The starting design was a three-helix minibinder of 81 residues, modelled against a YadA-like head domain-containing trimeric autotransporter adhesin protein from Halosimplex carlsbadense.

Starting binder: SLIDRVFEKLMGWPEKPLGGKPMKLTPEQRAEQERLMREAIRLALEVKEKKGGKASPELREQARAAQRKLHEFNRAVRRAQ

Target, possibly a single domain of that protein: MGDKAVGGGNRSTAVGAETSADGASSTAVGDGSTASQDDATAVGPEATATATGSVALGNVTASESDTTVVRGGVSGTDDGMVPLGSLENGEWAIGFDSNGDLVARAKDSDGNTGENTLVTT

Structure prediction before any mutation:
């Protein structure tokens, strides 16, 4: 694994200088990244995932449970929904994830995207 | 209702997870926004109910169009502010 990585949680993974994967089943990859709660995923330099089940991809902070934040934008197509890449900053759209759950996807004022589950199957 | 629950979740999002700014709406604008939001939610739930590829292309397009109407409304309000 990487230099000075700390995998403090059970079944955690930490790769990179100054990384911390403190939550159970958490993943922190990238210099300075932190995944501090159970099932959190932080990938990218300075990526920070501080809530259960949160995901931070790139230099962003994901601080709400079961919420994914992505630096930049996410391109993709879903059946019958507005493409995330067509949103202006500050907008959101309803879509479906790979499990078929109804989700909200949003683009913040910097163009970073996030996703929150609205209805599970 | 399920529509009401989804609507309530969306009223505070995306501001909460991503720090977006709330829009300032007149009562008339809020009523129209809520109508457009509920229609978009209703159609999305119909598409979800047909998971497994049974949602027709027409139903999927109706769901997209409903969201597009909401986005056009919101964009028009933001430009006026």
């Amino acid at each position: 694994m990487g230099d000075k990585a700390v995998g403090g949680g059970n079944r955690s993974t930490a790769v990179g200088a100054e990384t911390s994967a403190d939550g159970a089943s958490s993943t922190a990859v990238g210099d300075g990244s932190t995944a501090s709660q159970d099932d959190a995923t932080a990938v990218g330099p300075e990526a920070t995932a501080t809530a259960t089940g949160s995901v931070a991809l790139g230099n962003v902070t994901a601080s709400e449970s079961d919420t994914t934040v992505v630096r930049g934008g996410v391109s993709g197509t879903d059946d019958g929904m507005v493409p995330l890449g067509s949103l202006e900053n500050g907008e959101w759209a309803i879509g479906f994830d790979s499990n078929g759950d109804l989700v909200a996807r949003a683009k913040d004022s910097d163009g970073n995207t996030g996703e929150n589950t609205l209805v599970t199957t | 209702s399920l529509i009401d629950r989804v609507f309530e979740k969306l009223m505070g999002w995306p501001e909460k997870p991503l720090g977006g700014k709330p829009m300032k709406l007149t009562p008339e604008q809020r009523a129209e926004q809520e109508r457009l939001m509920r229609e978009a939610i209703r159609l999305a739930l119909e598409v979800k109910e047909k998971k497994g590829g049974k949602a027709s292309p027409e139903l999927r397009e109706q769901a997209r169009a409903a969201q597009r109407k909401l986005h056009e409304f919101n964009r028009a309000v933001r430009r006026a502010q």

The binder lay across the target's strands. Its first helix covered the target's Trp92, Ala106 and Leu118, its second reached Phe96, and its third ran from Gly80 and Met81 to Glu88 and Glu91. All structures and binding outcomes here were computed, and none was measured.

The first variant, R75Y, replaced a third-helix arginine that formed salt bridges with the target's Glu88 and Glu91 and hydrogen-bonded to the Ser86 backbone. The swap was predicted to be damaging. The tyrosine variant could not be placed reliably, so its contacts were unknown, but losing a positive charge beside two carboxylates was a plausible cause.

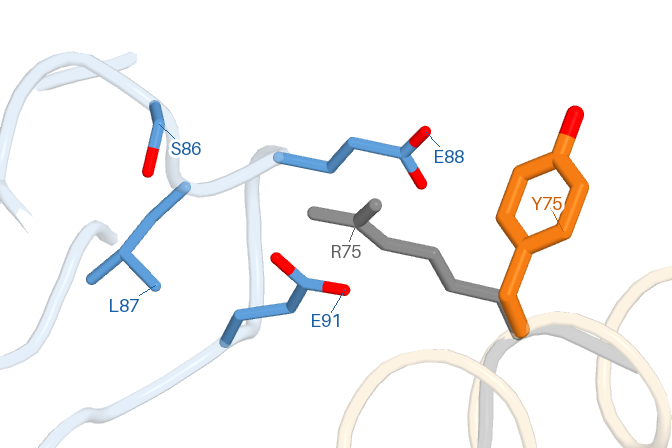
R75Y overlaid on the earlier pose near Ser86, Glu88 and Glu91, with the old side chain gray, the new one orange and target residues blue. The close-ups each come from a single predicted structure, whose polar contacts are dashed; the text counts only contacts that most of the models share.

P17F changed a first-helix proline that rested against the target's Glu64. This variant was predicted to bind more tightly and became the running best. The phenylalanine reached Val69, Ala106, Asp108, Thr113 and Gly114, probably covering surface that the compact proline could not.

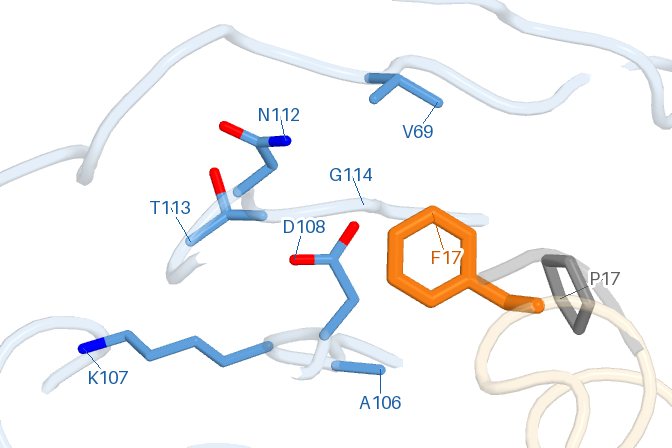
P17F with the target's Val69, Ala106, Asp108, Thr113 and Gly114.

Next came P14I and Q67M. Pro14, in the first helix, touched the target's Trp92, while Gln67, in the third, touched Ile94. Predicted binding was far tighter, and both swaps were carried forward. Ile14 stayed against Trp92, and Met67 spread across Met81, Ile94, Gly95 and Phe96. A flexible nonpolar chain seemed suited to that greasy patch, and removing proline may have steadied the helix, but the two effects could not be separated.

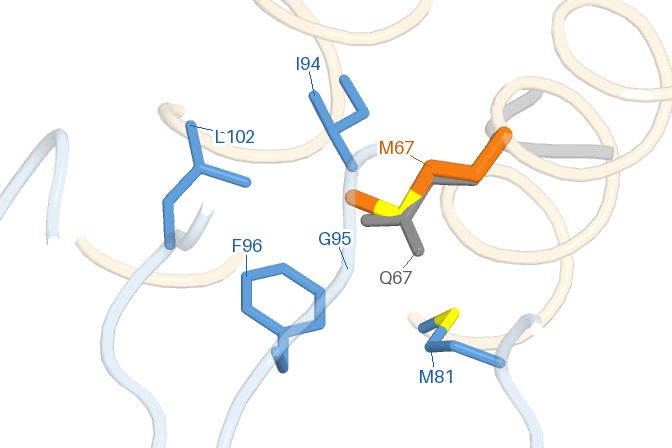
Q67M with the target's Met81, Ile94, Gly95 and Phe96.

R64Q removed a third-helix arginine that paired with the target's Asp79 and leaned on Met81. It was predicted to be tolerated, with no gain, and was not kept. Glutamine only grazed Asp79 and Gly80, suggesting that the salt bridge contributed little.

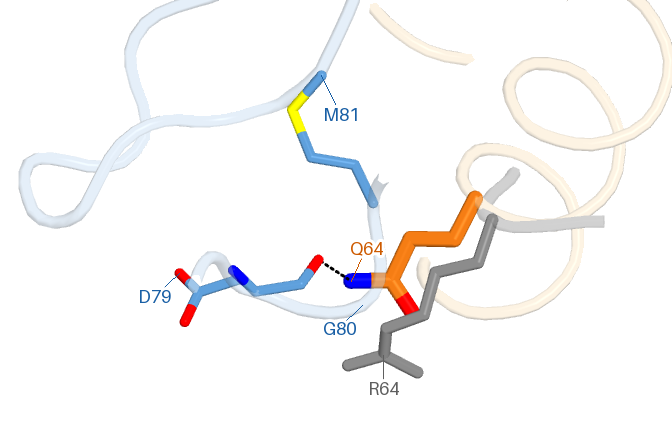
R64Q with the target's Asp79, Gly80 and Met81.

Another variant combined R64F, at that same arginine, with I14Y, at the isoleucine against the target's Trp92. It was predicted to bind more weakly. Tyr14 kept Trp92, added Ala104 and hydrogen-bonded to the Ala93 backbone, while Phe64 met Gly80, Met81 and Phe96. However, the binder's Val6 and Lys48 both lost Val119, so the new rings may have shifted the fit.

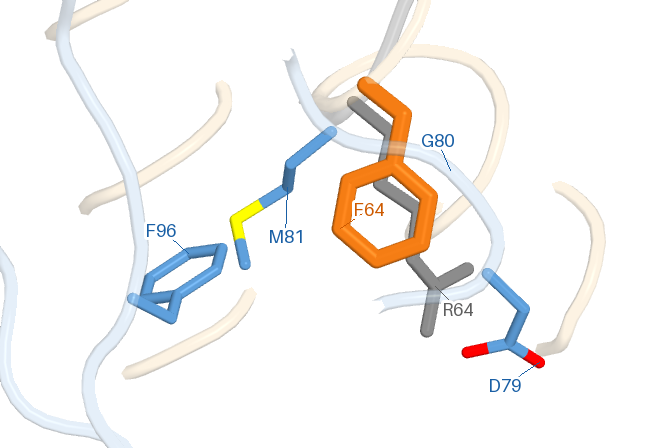
R64F with the target's Asp79, Gly80, Met81 and Phe96.

M67Y exchanged the methionine lying across the target's Met81, Ile94, Gly95 and Phe96. The prediction was for weaker binding. Tyrosine retained those neighbours and hydrogen-bonded to the Gly80 and Met81 backbones, but the first helix lost contacts with Trp92, Thr117 and Val119. The rigid ring perhaps fitted locally at the expense of the binder's overall seating.

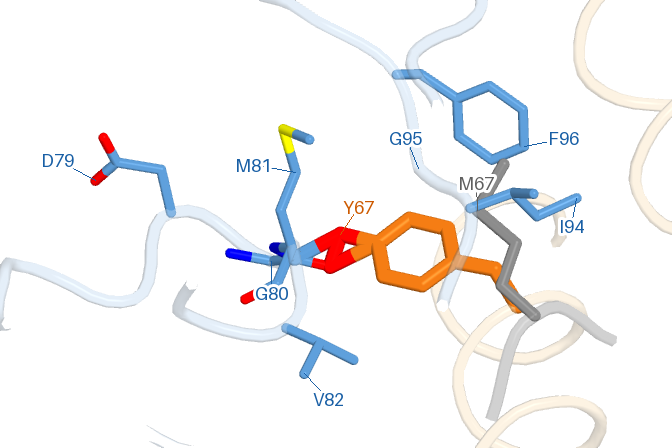
M67Y with the target's Gly80, Met81, Ile94, Gly95 and Phe96.

A44I and R78G were tried together. Ala44, in the second helix, touched the target's Phe96 and Leu102, and Arg78, in the third, formed salt bridges with Glu88 and Glu91. Predicted binding hardly changed, so the running best stood. Ile44 added Gly95, Gly78 made no lasting contact, and the first helix traded some partners. Either Arg78 was dispensable or the extra packing offset its loss.

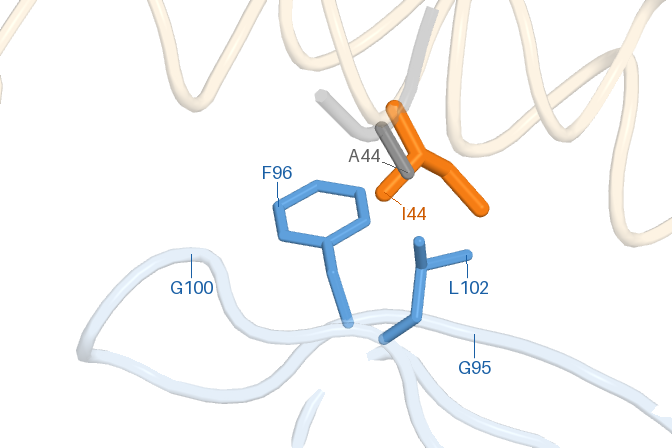
A44I with the target's Gly95, Phe96 and Leu102.

In the second helix, K48R replaced a lysine that paired with the target's Asp101, hydrogen-bonded to the Gly100 backbone and touched Val119 and Thr121. The swap was predicted to be neutral. Arginine kept only the salt bridge, so the lysine's other contacts apparently mattered little.

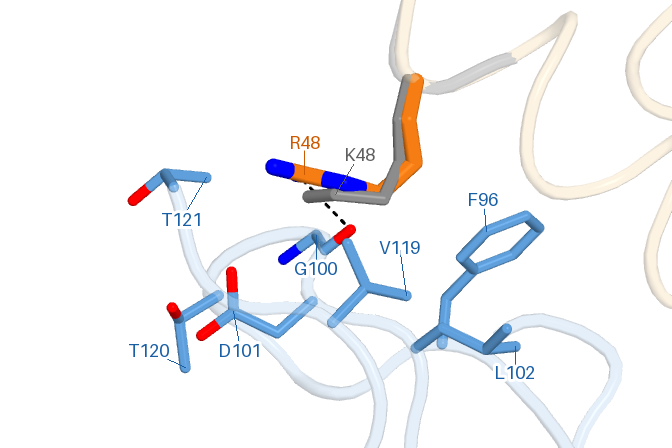
K48R with the target's Gly100, Asp101, Val119 and Thr121.

R64F returned, now with K16R. Arg64 had contacted the target's Asp79 and Met81, and the first helix's Lys16 had paired with Glu64. The combination was predicted to be tolerated, without improvement. Arg16 preserved its salt bridge, and Phe64 again met Gly80, Met81 and Phe96. This pointed to Tyr14 as the likelier problem in the earlier pairing, though it was never tried alone.

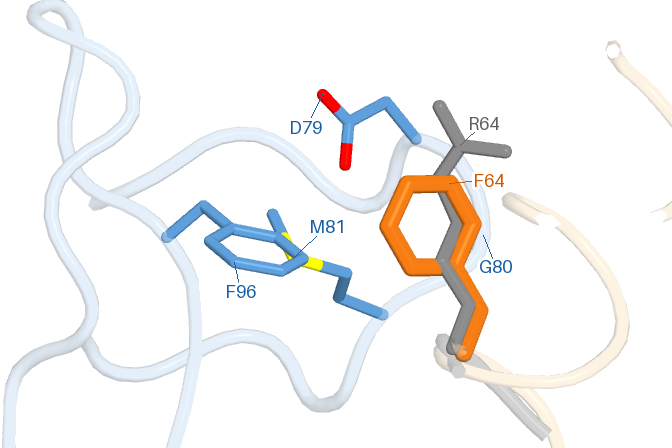
R64F, from the variant with K16R, beside the target's Gly80, Met81 and Phe96.

R68S shortened a third-helix arginine that just brushed the target's Gly80. The variant was predicted to bind about as well as the running best. Serine made no steady contact, and the binder's Arg64 lost its bridge to Asp79, again suggesting that this edge contributed little.

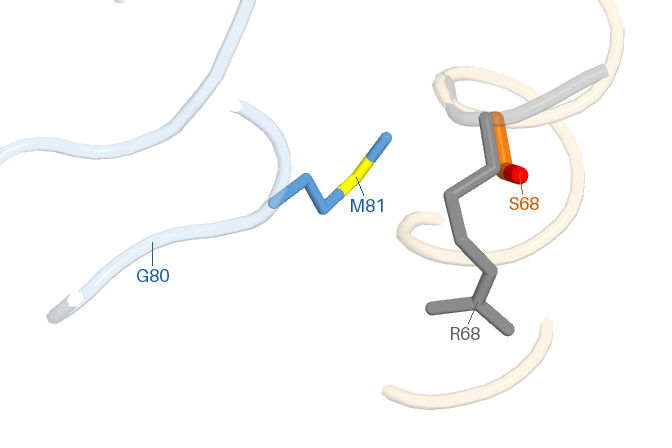
R68S with the target's Gly80 and Met81.

K16H changed the lysine paired with the target's Glu64. No real difference in binding was predicted. Histidine made a hydrogen bond in place of the salt bridge, so a full charge seemed unnecessary there.

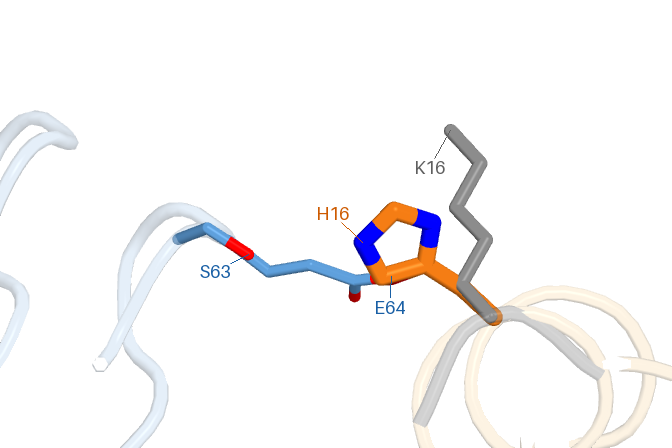
K16H with the target's Ser63 and Glu64.

L18F was then combined with K48I. Leu18, in the first helix, touched the target's Gly90 and Asp108, while Lys48 contacted Gly100, Asp101, Val119 and Thr121. The pair was predicted to be advantageous and became the running best. Phe18 lay against Gly90, Trp92 and Ala106. Ile48 gave up the lysine's polar bonds but sat among Phe96, Val119 and Thr121, and the binder's Arg75 gained a bridge to Glu88. Better nonpolar coverage probably helped, although neither swap could be credited alone.

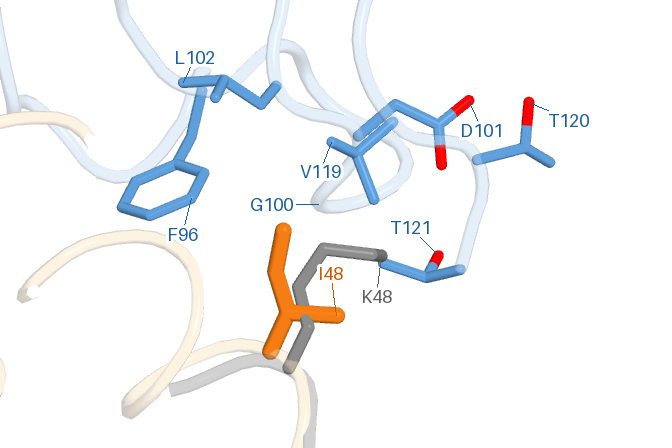
K48I with the target's Phe96, Asp101, Val119 and Thr121.

G12E, in the first helix, and L25F, in a loop, altered residues with no steady hold on the target. Together they were predicted to be tolerated, and the running best stayed. Neither new side chain engaged the target, which probably explained the lack of effect.

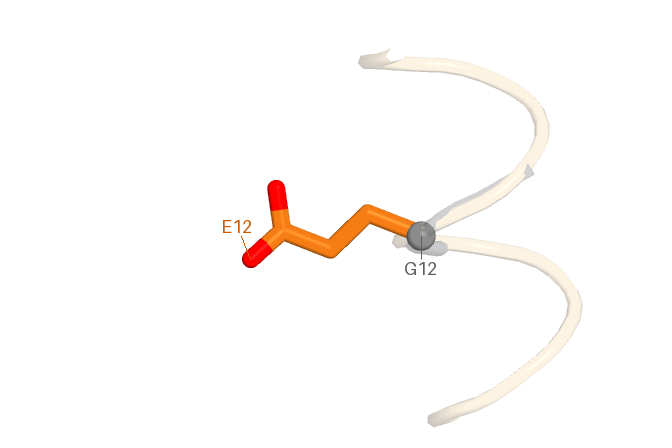
G12E with the old binder overlaid on the new pose and no target residue near enough to draw.

K50A and E61A removed charges from the second and third helices, again at positions without lasting target contacts. Binding was predicted to stay much the same. Both alanines remained clear of the interface.

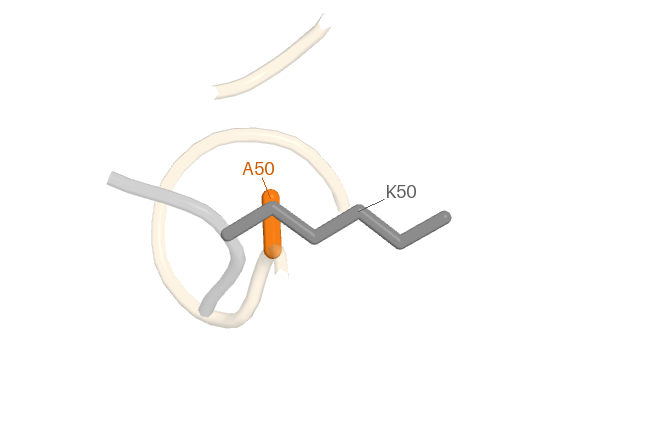
K50A with the old binder overlaid on the new pose and no target residue within drawing range.

K9F came with I48S. Lys9, in the first helix, hydrogen-bonded to the target's Thr117 backbone and lay against Leu118, while Ile48 touched Phe96, Val119 and Thr121. This variant was predicted to bind far more weakly. Phe9 met Asn116 and Leu118 without the hydrogen bond, Ser48 only skimmed Val119 and Thr121, and the binder's Leu10 lost Trp92. Lost packing at position 48 was a plausible cause, particularly as the Lys9 bond had vanished without net cost in the A44I and R78G variant, but blame could not be divided.

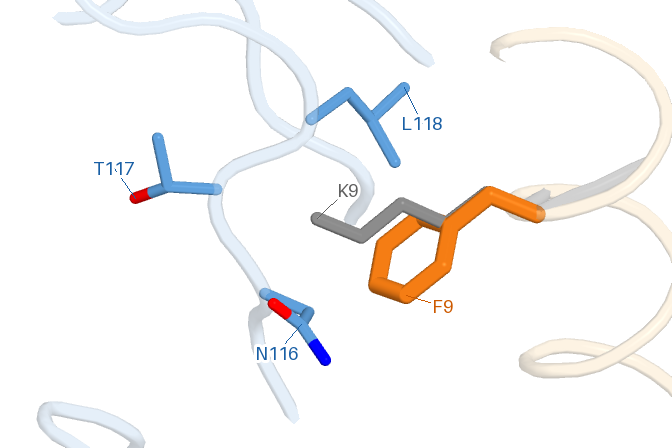
K9F with the target's Asn116, Thr117 and Leu118.

K16R was next paired with M37I. Lys16 had no steady partner in the current running best, and the second helix's Met37 touched the target's Trp92. The predicted effect was neutral. Arg16 bridged to Glu64 and Ile37 stayed against Trp92, so this probably exposed ion pair seemed to add little.

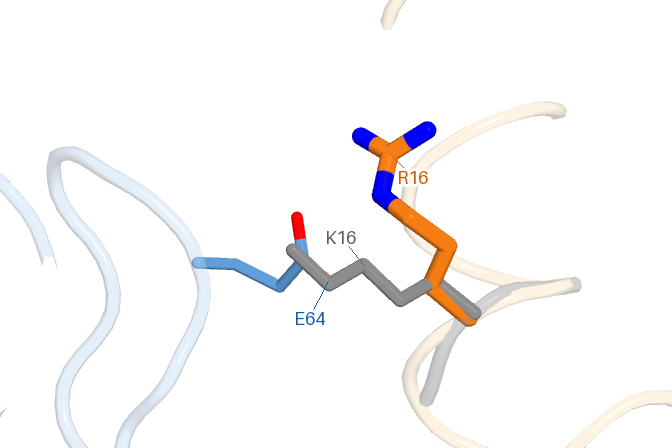
K16R with the target's Glu64.

M37G and A44G stripped the side chains from Met37, against the target's Trp92, and Ala44, against Phe96 and Leu102. Both losses together were predicted to be tolerated. Gly37 lost contact and Gly44 scarcely reached Phe96, but the binder's Met11 and Ala63 picked up Trp92 and Phe96 respectively, perhaps compensating.

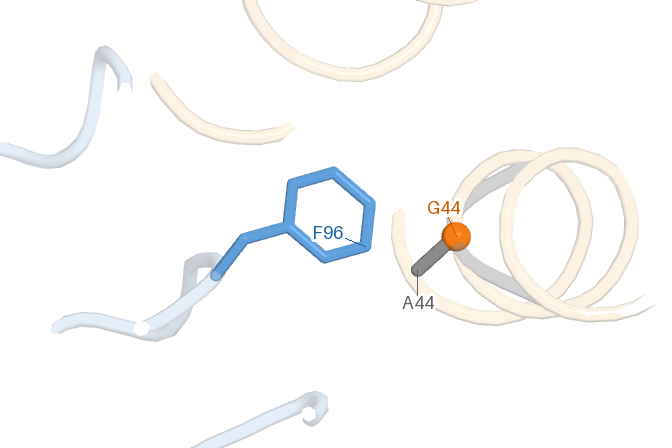
A44G with the target's Phe96.

M37I reappeared with H71Y, changing the methionine on the target's Trp92 and a third-helix histidine hydrogen-bonded to Glu91. Predicted binding was essentially unchanged. Ile37 kept Trp92, while Tyr71 exchanged the hydrogen bond for contact with Val82, apparently an even trade.

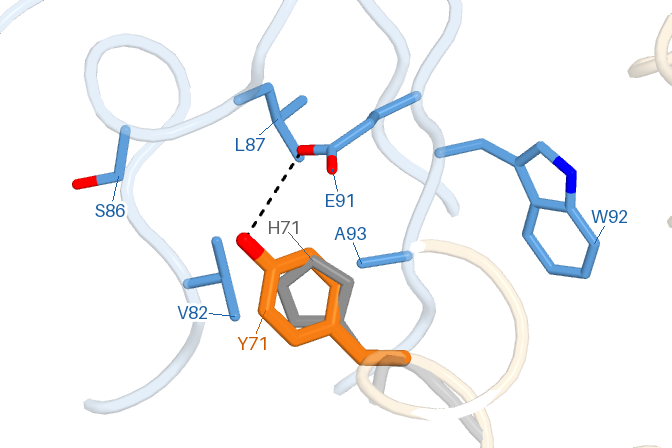
H71Y with the target's Val82, Glu91 and Trp92.

M37I was also combined with N74M, in the third helix. Met37 lay against the target's Trp92, which Asn74 only grazed. This too was predicted to bind much like the running best. Ile37 again held Trp92, and Met74 found no steady partner, so its nonpolar chain apparently went unused.

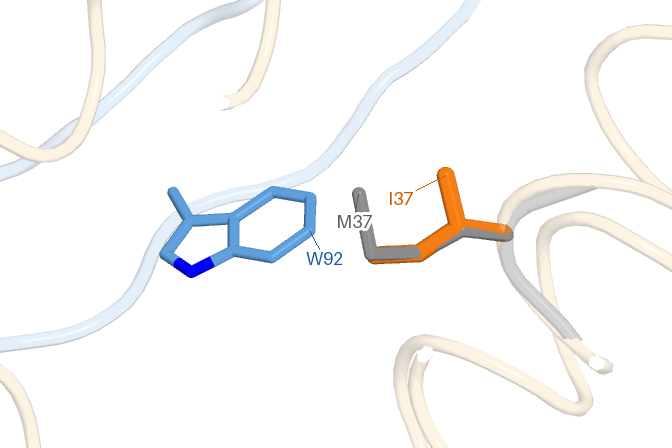
M37I with the target's Trp92.

The best design overall carried P14I, P17F, L18F, K48I and Q67M. It was predicted to bind far more tightly than the start, with a confidently modelled interface.

Final binder: SLIDRVFEKLMGWIEKFFGGKPMKLTPEQRAEQERLMREAIRLALEVIEKKGGKASPELREQARAAMRKLHEFNRAVRRAQ

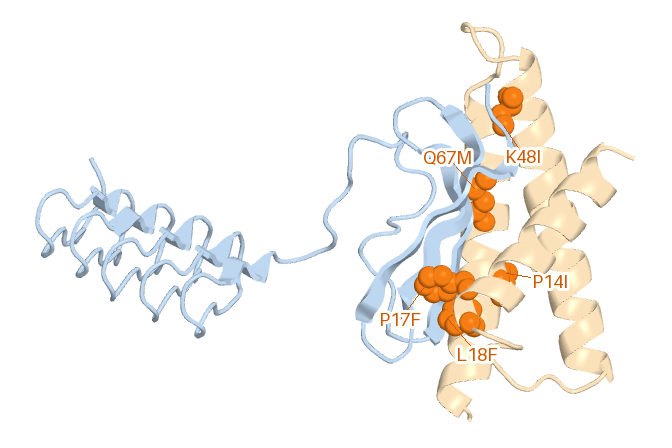
The final complex, with the target pale blue, the binder pale orange and side chains that differ from the start shown as orange spheres.

The predictions favored broad nonpolar coverage of the target's strands. The binder's Leu10, Ile14, Phe18 and Leu70 gathered around the target's Trp92, while Trp13 and Phe17 covered the surface around Ala106 and Gly114, with an aromatic ring at 17 the one gain shown in isolation. Near the target's Phe96, the favored design had flexible methionine at 67 and branched isoleucine at 48. Charge seemed most useful at binder position 75, where arginine faced Glu88 and Glu91. Positions 16, 37, 44, 64, 68 and 71 accepted changes, as did those tried away from the interface.

The predictions argued against tyrosine at 67 or 75 and, less certainly, at 14, and against combining phenylalanine at 9 with serine at 48. Extra hydrogen bonds or peripheral salt bridges brought no predicted gain in themselves, and bulkier side chains were favored only where the rest of the binder stayed well seated.